The target was a STAS domain-containing protein from Streptosporangiales.

Target sequence: MYDRRPPRSRMTFETDDRARVTLVSHPFGLRITGEIDRGNRHLLAGALTWALLAGSHDIRLDLSGLTFIDVAGMRLIVTAAARLSSDREVILDPISPAVRRVLSLTGWDQAPGLRVCS

Starting antibody Fv, numbered sequentially along its heavy (H:) and light (L:) chains: VH: EVQLLESGGDLIQPGGSLRLSCAASGVTLSDYFMSWVRQAPGKGLEWVSIILDADITRYADSVKGRFTISRDNSKNTLYLQMHSLRAEDTAVYYCARENKRSSMDVWGKGTTVTVSS VL: DIVMTQSPSFLSASVGDRVTITCRASQGIDNDLAWYQQKPGKAPKLLIQADGTLHSGVPSRFSGSGSGTEFTLTISSLQPEDFATYYCQQAYGQSTTFGQGTKVEIK

Predicted complex (target, then binder):
């Protein structure tokens, strides 16, 4: 579990050879780039868990550089949104074509606690 | 090398049933979105169905309720179960892998279904 | 369903010509459009990916452009192996749809 200190802008949180997760401030959230699949979904899960626990703000996800995500990866984001208190949201801003593809095919753009910005 | 091979196409009467298979090698099918796409003689391409990881499925309106896409991960094989076949279902049926850029980059050679009385 | 309409349906051209094929969507689809080439008796072959990039191994004379509702496939200098039928395909909606195809023939 990560330290609850205020995050510094652009700190890299989680990474492997195919994906990078960066902590972002102002607004609070994460930037996720690369590809998320069964081999590295645990990195996304860890980062989301940290973001859930790190504060009381909305969690904004910059997914513009996320070139691939599978349904199981998207489910991690949707589940994180559902676990937030009612005064918080997970905000997908912006999304990538890959994210749009999965949201369209699943219909999860309307999931509780989730807001999708194009 | 990724290869897809369809089988199970046949001549069948209207109202009949067939199951098409798509055997994959060089790739784990459960890692990718997989589609069936068909092409009637002399016509264009028509998407039929897609299966995602976690077995979420979508169908073209023209086949909804009659066709079922499925996957057997232990055999690395995609299926299309077809019921209540009609003359307009006559086509070459391709299976295709959707790559990580939402595009069908690997196609099988197709299997022919002819629905005729 | 998102209807994809290609123009022209047929195109007659000579080797060396610049060829342009247009695909129009019935609603906005951002950039989520792929292009395929198909030769008689063969499966389609991916040319331009739904993110607008050229697929691996496809010659650089092929390019895609456009956004929203209007998209163009361009072949900068037609080669003998480019005589084929070309399809656009949207990857935006819950259903996938193809254009009706454009056949490029020898003039």
């Amino acid at each position: 579990m990560y330290d609850r200190r205020p995050p510094r802008s652009r700190m890299t949180f989680e990474t492997d050879d195919r994906a990078r997760v960066t902590l972002v401030s102002h607004p609070f959230g994460l930037r996720i780039t690369g590809e998320i699949d069964r081999g590295n979904r645990h990195l996304l899960a860890g980062a989301l868990t940290w973001a859930l626990l790190a504060g009381s703000h909305d969690i904004r996800l910059d997914l513009s550089g996320l070139t691939f995500i599978d349904v199981a990866g998207m489910r991690l984001i949707v589940t994180a949104a559902a676990r937030l208190s009612s005064d918080r949201e997970v905000i997908l801003d912006p999304i990538s074509p890959a994210v749009r593809r999965v949201l369209s095919l699943t219909g999860w753009d309307q999931a509780p606690g989730l807001r999708v910005c194009s | 090398e990724v290869q897809l091979l369809e089988s199970g196409g046949d001549l069948i009467q209207p109202g009949g049933s067939l199951r098409l298979s798509c055997a994959a090698s060089g790739v784990t099918l459960s890692d990718y979105f997989m589609s069936w796409v068909r092409q009637a003689p002399g016509k264009g391409l028509e998407w039929v169905s897609i299966i995602l990881d976690a077995d979420i499925t979508r169908y073209a309106d023209s086949v909804k309720g009659r066709f079922t896409i499925s996957r057997d991960n232990s055999k690395n094989t995609l299926y299309l179960q077809m019921h209540s076949l009609r003359a307009e279902d006559t086509a070459v049926y391709y299976c295709a892998r959707e790559n990580k850029r939402s595009s069908m980059d690997v196609w099988g050679k197709g299997t022919t279904v002819t629905v005729s009385s | 369903d998102i209807v994809m309409t290609q123009s022209p349906s047929f195109l007659s051209a000579s080797v060396g010509d610049r060829v342009t094929i247009t695909c129009r969507a019935s609603q906005g689809i951002d950039n989520d459009l792929a292009w395929y080439q198909q030769k008689p008796g063969k499966a389609p072959k991916l040319l331009i990916q739904a993110d607008g990039t050229l697929h691996s191994g496809v010659p650089s004379r092929f390019s895609g452009s456009g956004s929203g509702t209007e998209f163009t496939l361009t072949i900068s200098s037609l080669q003998p192996e480019d005589f084929a039928t070309y399809y656009c395909q949207q990857a935006y909606g819950q259903s996938t749809t193809f254009g009706q195809g454009t056949k490029v023939e020898i003039k």

All structures and binding effects here were predicted rather than measured, and they may be mistaken.

## Variant 1: H:Lys100

We begin with H:Lys100 to Thr, in CDR-H3. The lysine formed salt bridges with the target's Glu35 and Asp37 and rested against Phe68, near Arg18; residues without a prefix are always the target's. Predicted binding was much weaker. Threonine kept only the Phe68 contact, presumably because a short, neutral side chain could not pair with the two acids.

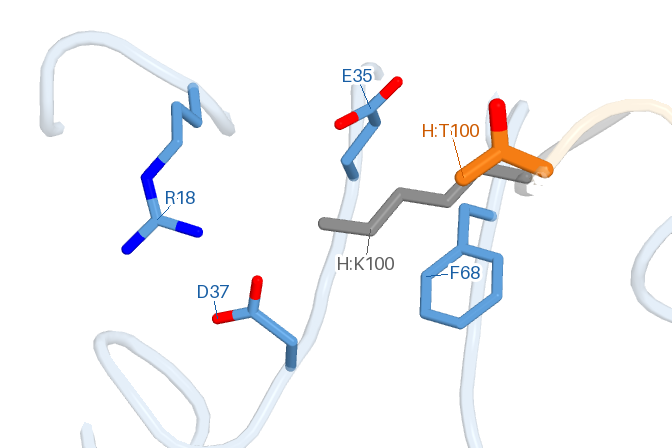
H:Lys100 to Thr beside Arg18, Glu35, Asp37 and Phe68, with the old side chain gray, the new one orange and the target blue. These views use one predicted model apiece and draw its polar contacts as dashes; the discussion ignores those that don't recur across predictions.

## Variant 2: H:Ile56 and L:Ala91

Next came H:Ile56 to Thr with L:Ala91 to Asp. The isoleucine, in CDR-H2, lay against Trp108, and the alanine, in CDR-L3, against Arg101. The pair was computed to be unfavorable. Threonine touched Thr106 instead, while the aspartate gained a backbone hydrogen bond to Arg101 but no salt bridge. H:Ile50 also lost Leu105. Reduced hydrophobic contact may explain the result, though either mutation could be responsible.

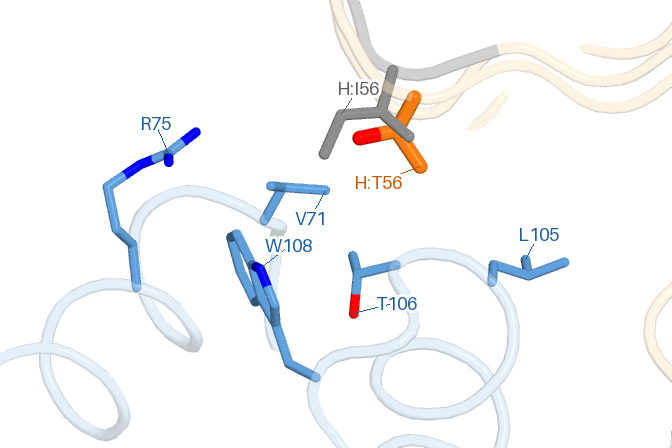
H:Ile56 to Thr, with Val71, Leu105, Thr106 and Trp108.

## Variant 3: H:Arg58

Then there was H:Arg58 to Lys, in CDR-H2, where arginine leaned on Leu105 and hydrogen-bonded to its backbone. The modelled interaction was essentially unchanged. Lysine kept the packing without the bond, suggesting that this bond added little. The starting design remained the running best.

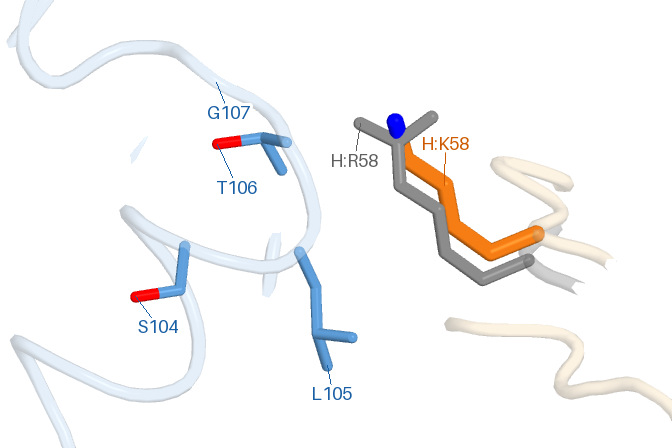
H:Arg58 to Lys, with Ser104, Leu105, Thr106 and Gly107.

## Variant 4: H:Lys100

Back in CDR-H3, H:Lys100 to Trp placed a large aromatic ring where lysine had met Glu35, Asp37 and Phe68. The modelled interaction got far weaker, and no reliable complex emerged. Like threonine, tryptophan had no charge to offer the acids, and its bulk may have been a further problem.

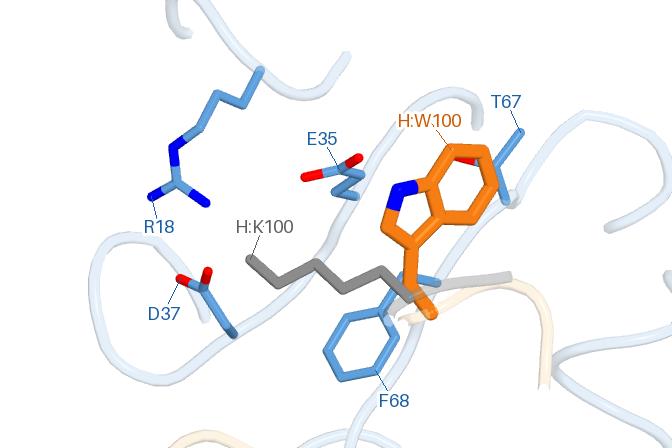
H:Lys100 to Trp, overlaid on the earlier design's pose, with Glu35, Asp37 and Phe68.

## Variant 5: H:Ile50 and H:Lys100

Here H:Ile50 to Met accompanied H:Lys100 to Leu. The isoleucine, in CDR-H2, touched Leu105, while the lysine bridged the two acids. Predicted binding was much weaker, with the antibody's placement uncertain. Losing the positive charge could have been enough, so we learned little about methionine.

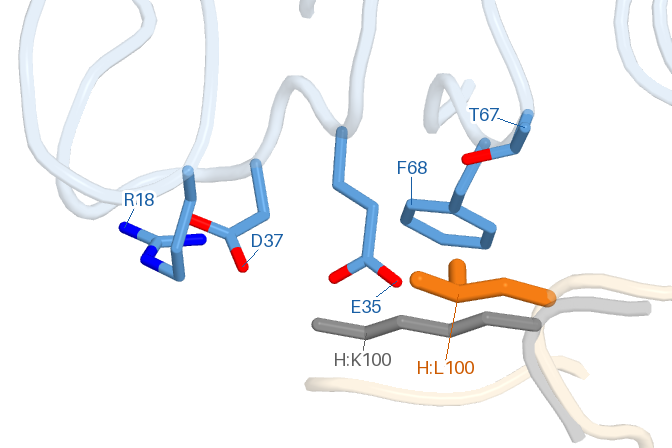
H:Lys100 to Leu, overlaid on the earlier design's pose, with Glu35, Asp37 and Phe68.

## Variant 6: H:Ile50 and H:Arg58

H:Ile50 to Phe and H:Arg58 to Gln changed two residues that both contacted Leu105. Together they were computed to be strongly unfavorable, and the model gave no trustworthy arrangement. The ring may have crowded Leu105, or glutamine may have lacked the reach or charge that arginine and lysine shared.

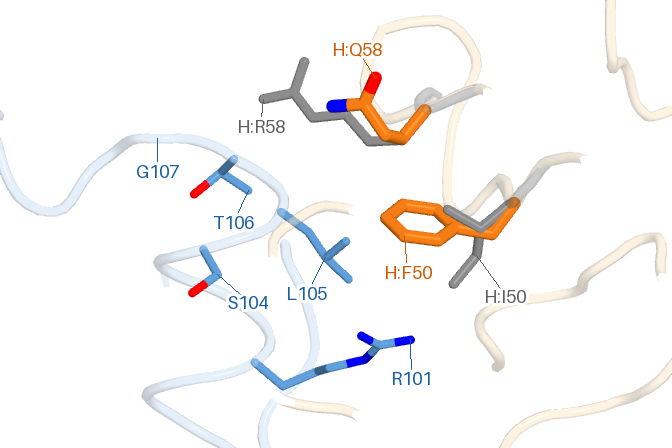
H:Ile50 to Phe and H:Arg58 to Gln, overlaid on the earlier design's pose, with Ser104, Leu105 and Thr106.

## Variant 7: L:Gly93

Now to CDR-L3, and L:Gly93 to Ala. The glycine only grazed Arg101, Ser104 and Leu105. Predicted binding stayed about the same. Alanine brushed the first two, and small gains near Val71 and Thr106 came with lost contacts to Arg101. A methyl group apparently fitted without helping, and it was not carried forward.

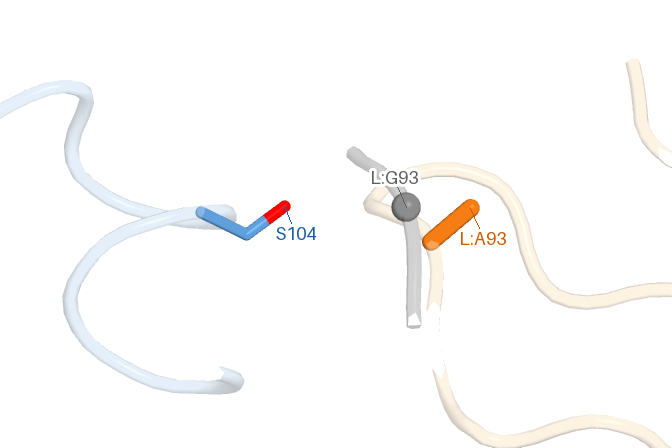
L:Gly93 to Ala, next to Ser104.

## Variant 8: H:Ile50 and L:Asp32

This variant combined H:Ile50 to Tyr with L:Asp32 to Tyr. The isoleucine sat against Leu105, and the aspartate, in CDR-L1, formed a salt bridge with the target's Arg100. The modelled interaction got much weaker, leaving no dependable structure to inspect. Crowding near Leu105 and the loss of a charge pair were both plausible causes.

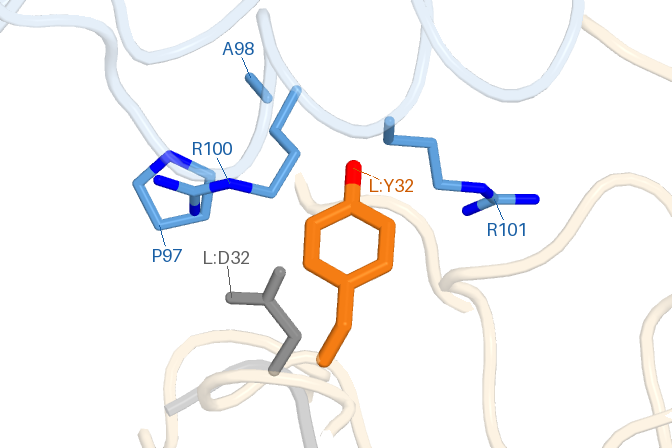
L:Asp32 to Tyr, with the target's Pro97, Ala98, Arg100 and Arg101.

## Variant 9: H:Ser102 and L:Gln94

Next, H:Ser102 to Tyr, in CDR-H3, came with L:Gln94 to Arg, in CDR-L3. The serine touched only Arg101; the glutamine lay against Ser104 and hydrogen-bonded to its backbone. Predicted binding was stronger, and this became the running best.

Tyrosine nestled among Phe68, Ala98, Arg101 and Val102, and hydrogen-bonded to the backbone of Ile69. The arginine kept the Ser104 bond. Filling a largely hydrophobic hollow with a polar-tipped ring seemed the likeliest explanation, although neither mutation was tested alone.

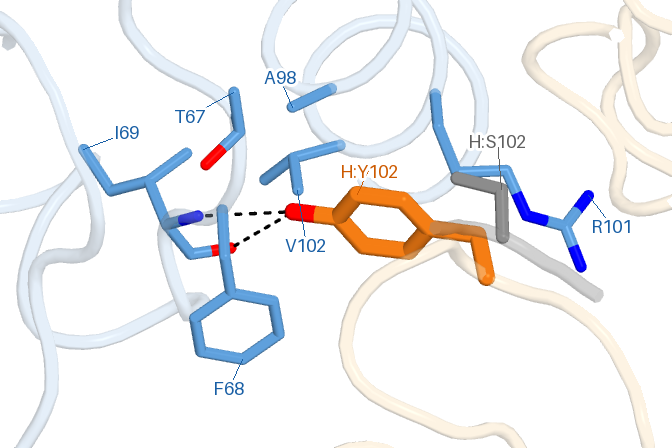
H:Ser102 to Tyr, among Phe68, Ile69, Ala98, Arg101 and Val102.

## Variant 10: H:Lys100 and L:Asp30

On that background came H:Lys100 to Arg and L:Asp30 to Trp. The lysine still touched Phe68 but now bridged only Asp37. The aspartate, in CDR-L1, formed a salt bridge with the target's Arg100. The combination was computed to be favorable, and both mutations joined the running best.

H:Arg100 paired with both Glu35 and Asp37, perhaps because its broad charged tip spanned them more easily. Tryptophan gave up the salt bridge but lay against the target's Arg100 and Ser118. Either change could have supplied the gain.

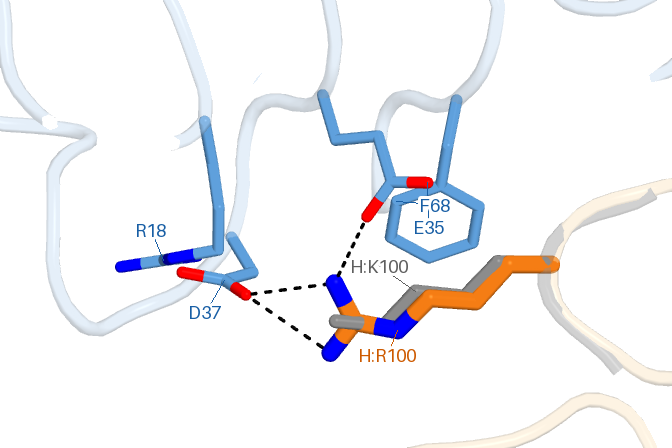
H:Lys100 to Arg, with Arg18, Glu35, Asp37 and Phe68.

## Variant 11: H:Arg100 and L:Trp30

The same positions changed again, with H:Arg100 to Glu and L:Trp30 to Phe. The arginine had held both acids, and the tryptophan had touched the target's Arg100 and Ser118. Predicted binding was far weaker. Glutamate retained only Phe68, and phenylalanine lost Ser118. Putting a negative charge beside two acids was probably the main cost, though the smaller ring may have contributed.

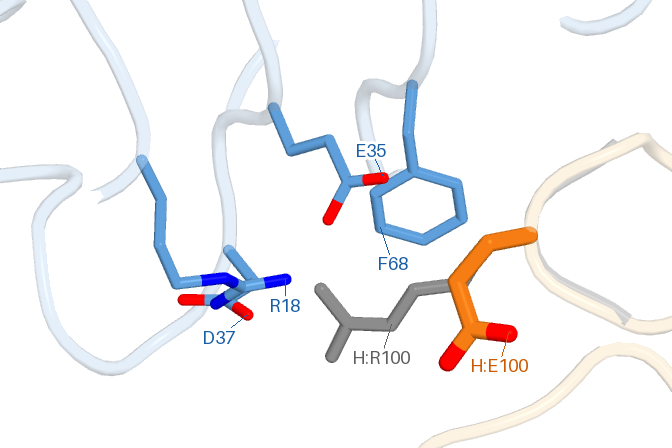
H:Arg100 to Glu, with Arg18, Glu35, Asp37 and Phe68.

## Variant 12: H:Ala54 and L:Gly93

H:Ala54 to Thr, in CDR-H2, was paired with L:Gly93 to Val. In the running best, the alanine touched Val71, and the glycine's backbone hydrogen-bonded to Ser104. These mutations were computed to be highly unfavorable. Threonine added Ala72, valine's backbone bonded to Arg101 instead, and H:Arg58 stopped packing against Leu105. Branched side chains may have strained these spots, but the contacts did not explain so large a drop.

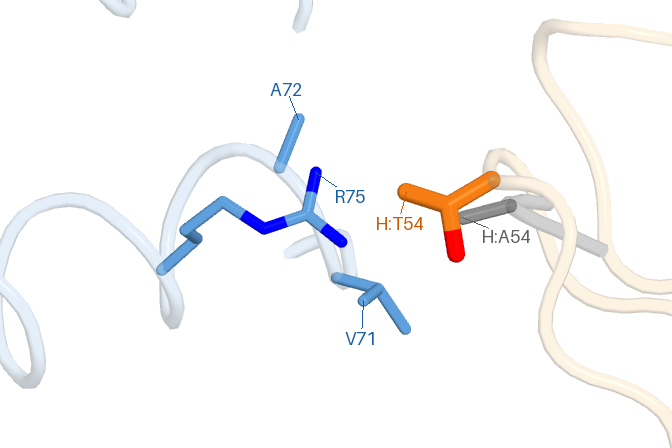
H:Ala54 to Thr, with Val71, Ala72 and Arg75.

## Variant 13: L:Asp32

L:Asp32 to Phe replaced the acid that paired with the target's Arg100. The modelled interaction got weaker. The ring settled against Pro97 and Arg101, L:Trp30 moved from Arg100 toward Ile95 and Ser96, and L:Gly93 and L:Arg94 lost their hydrogen bonds to Ser104. The salt bridge had apparently helped hold the light chain in position.

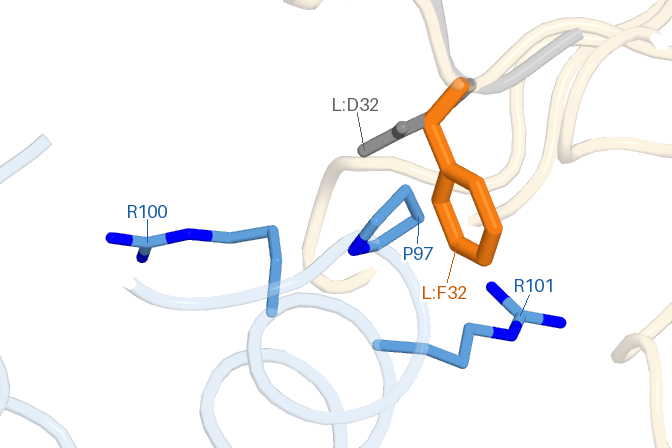
L:Asp32 to Phe, with the target's Pro97, Arg100 and Arg101.

## Variant 14: L:Asn31

Next door in CDR-L1 came L:Asn31 to Thr, where asparagine made only glancing contact with the target's Arg100. Predicted binding was stronger, and the mutation was kept. Threonine merely skimmed Pro97 and Arg100, but L:Asp32 gained contact with Pro97. A subtle loop adjustment might have helped, since threonine's own contacts explained little.

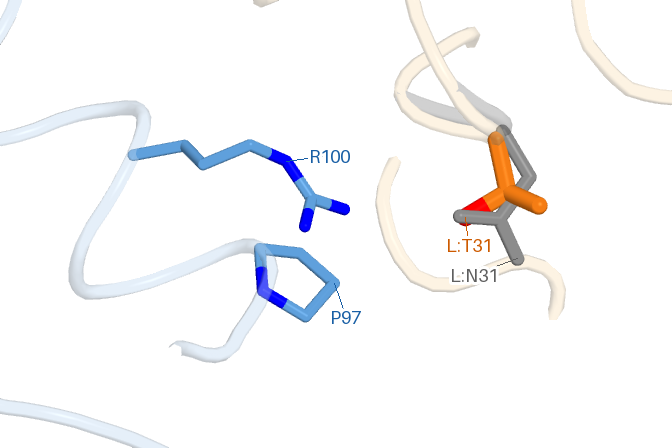
L:Asn31 to Thr, near the target's Pro97 and Arg100.

## What the predictions favored

That variant was the overall best, carrying H:Lys100 to Arg, H:Ser102 to Tyr, L:Asp30 to Trp, L:Asn31 to Thr and L:Gln94 to Arg. Its predicted binding was much stronger than at the start, and its interface was modelled with confidence.

Final sequence: VH: EVQLLESGGDLIQPGGSLRLSCAASGVTLSDYFMSWVRQAPGKGLEWVSIILDADITRYADSVKGRFTISRDNSKNTLYLQMHSLRAEDTAVYYCARENRRYSMDVWGKGTTVTVSS VL: DIVMTQSPSFLSASVGDRVTITCRASQGIWTDLAWYQQKPGKAPKLLIQADGTLHSGVPSRFSGSGSGTEFTLTISSLQPEDFATYYCQQAYGRSTTFGQGTKVEIK

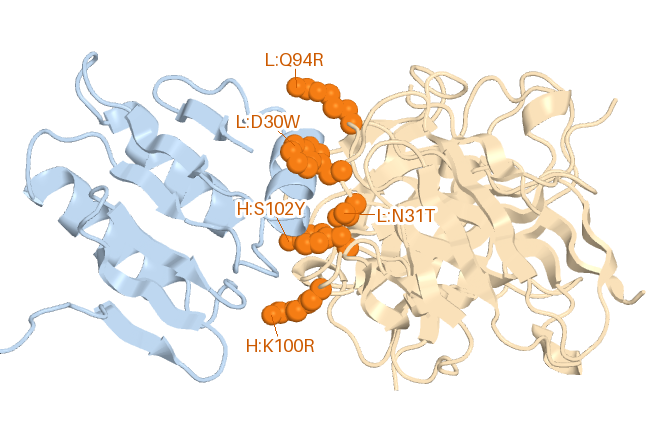
The whole final complex, with the target pale blue, the binder pale orange and side chains differing from the start as orange spheres.

So what did this target want? Most clearly, the predictions favored a long, positive side chain at H:100, facing Glu35 and Asp37, and aspartate at L:32, facing the target's Arg100. H:Asp31 with Arg38, H:Glu98 with Arg101 and L:Arg94 with Asp109 completed the final charge pairs.

The favored design also placed tyrosine at H:102, between Phe68 and Val102, and tryptophan at L:30, though each arrived with another mutation. Threonine was preferred to asparagine at L:31. Hydrophobic H:Phe33, H:Ile50, H:Leu52 and H:Ile56 covered Val71, Leu105 and Trp108, while CDR-L3 hydrogen-bonded to Ser104.

The predictions argued against neutral or acidic residues at H:100 and aromatic ones at L:32. More tentatively, because these appeared only in pairs, they discouraged rings at H:50 and branched side chains at H:54 and L:93.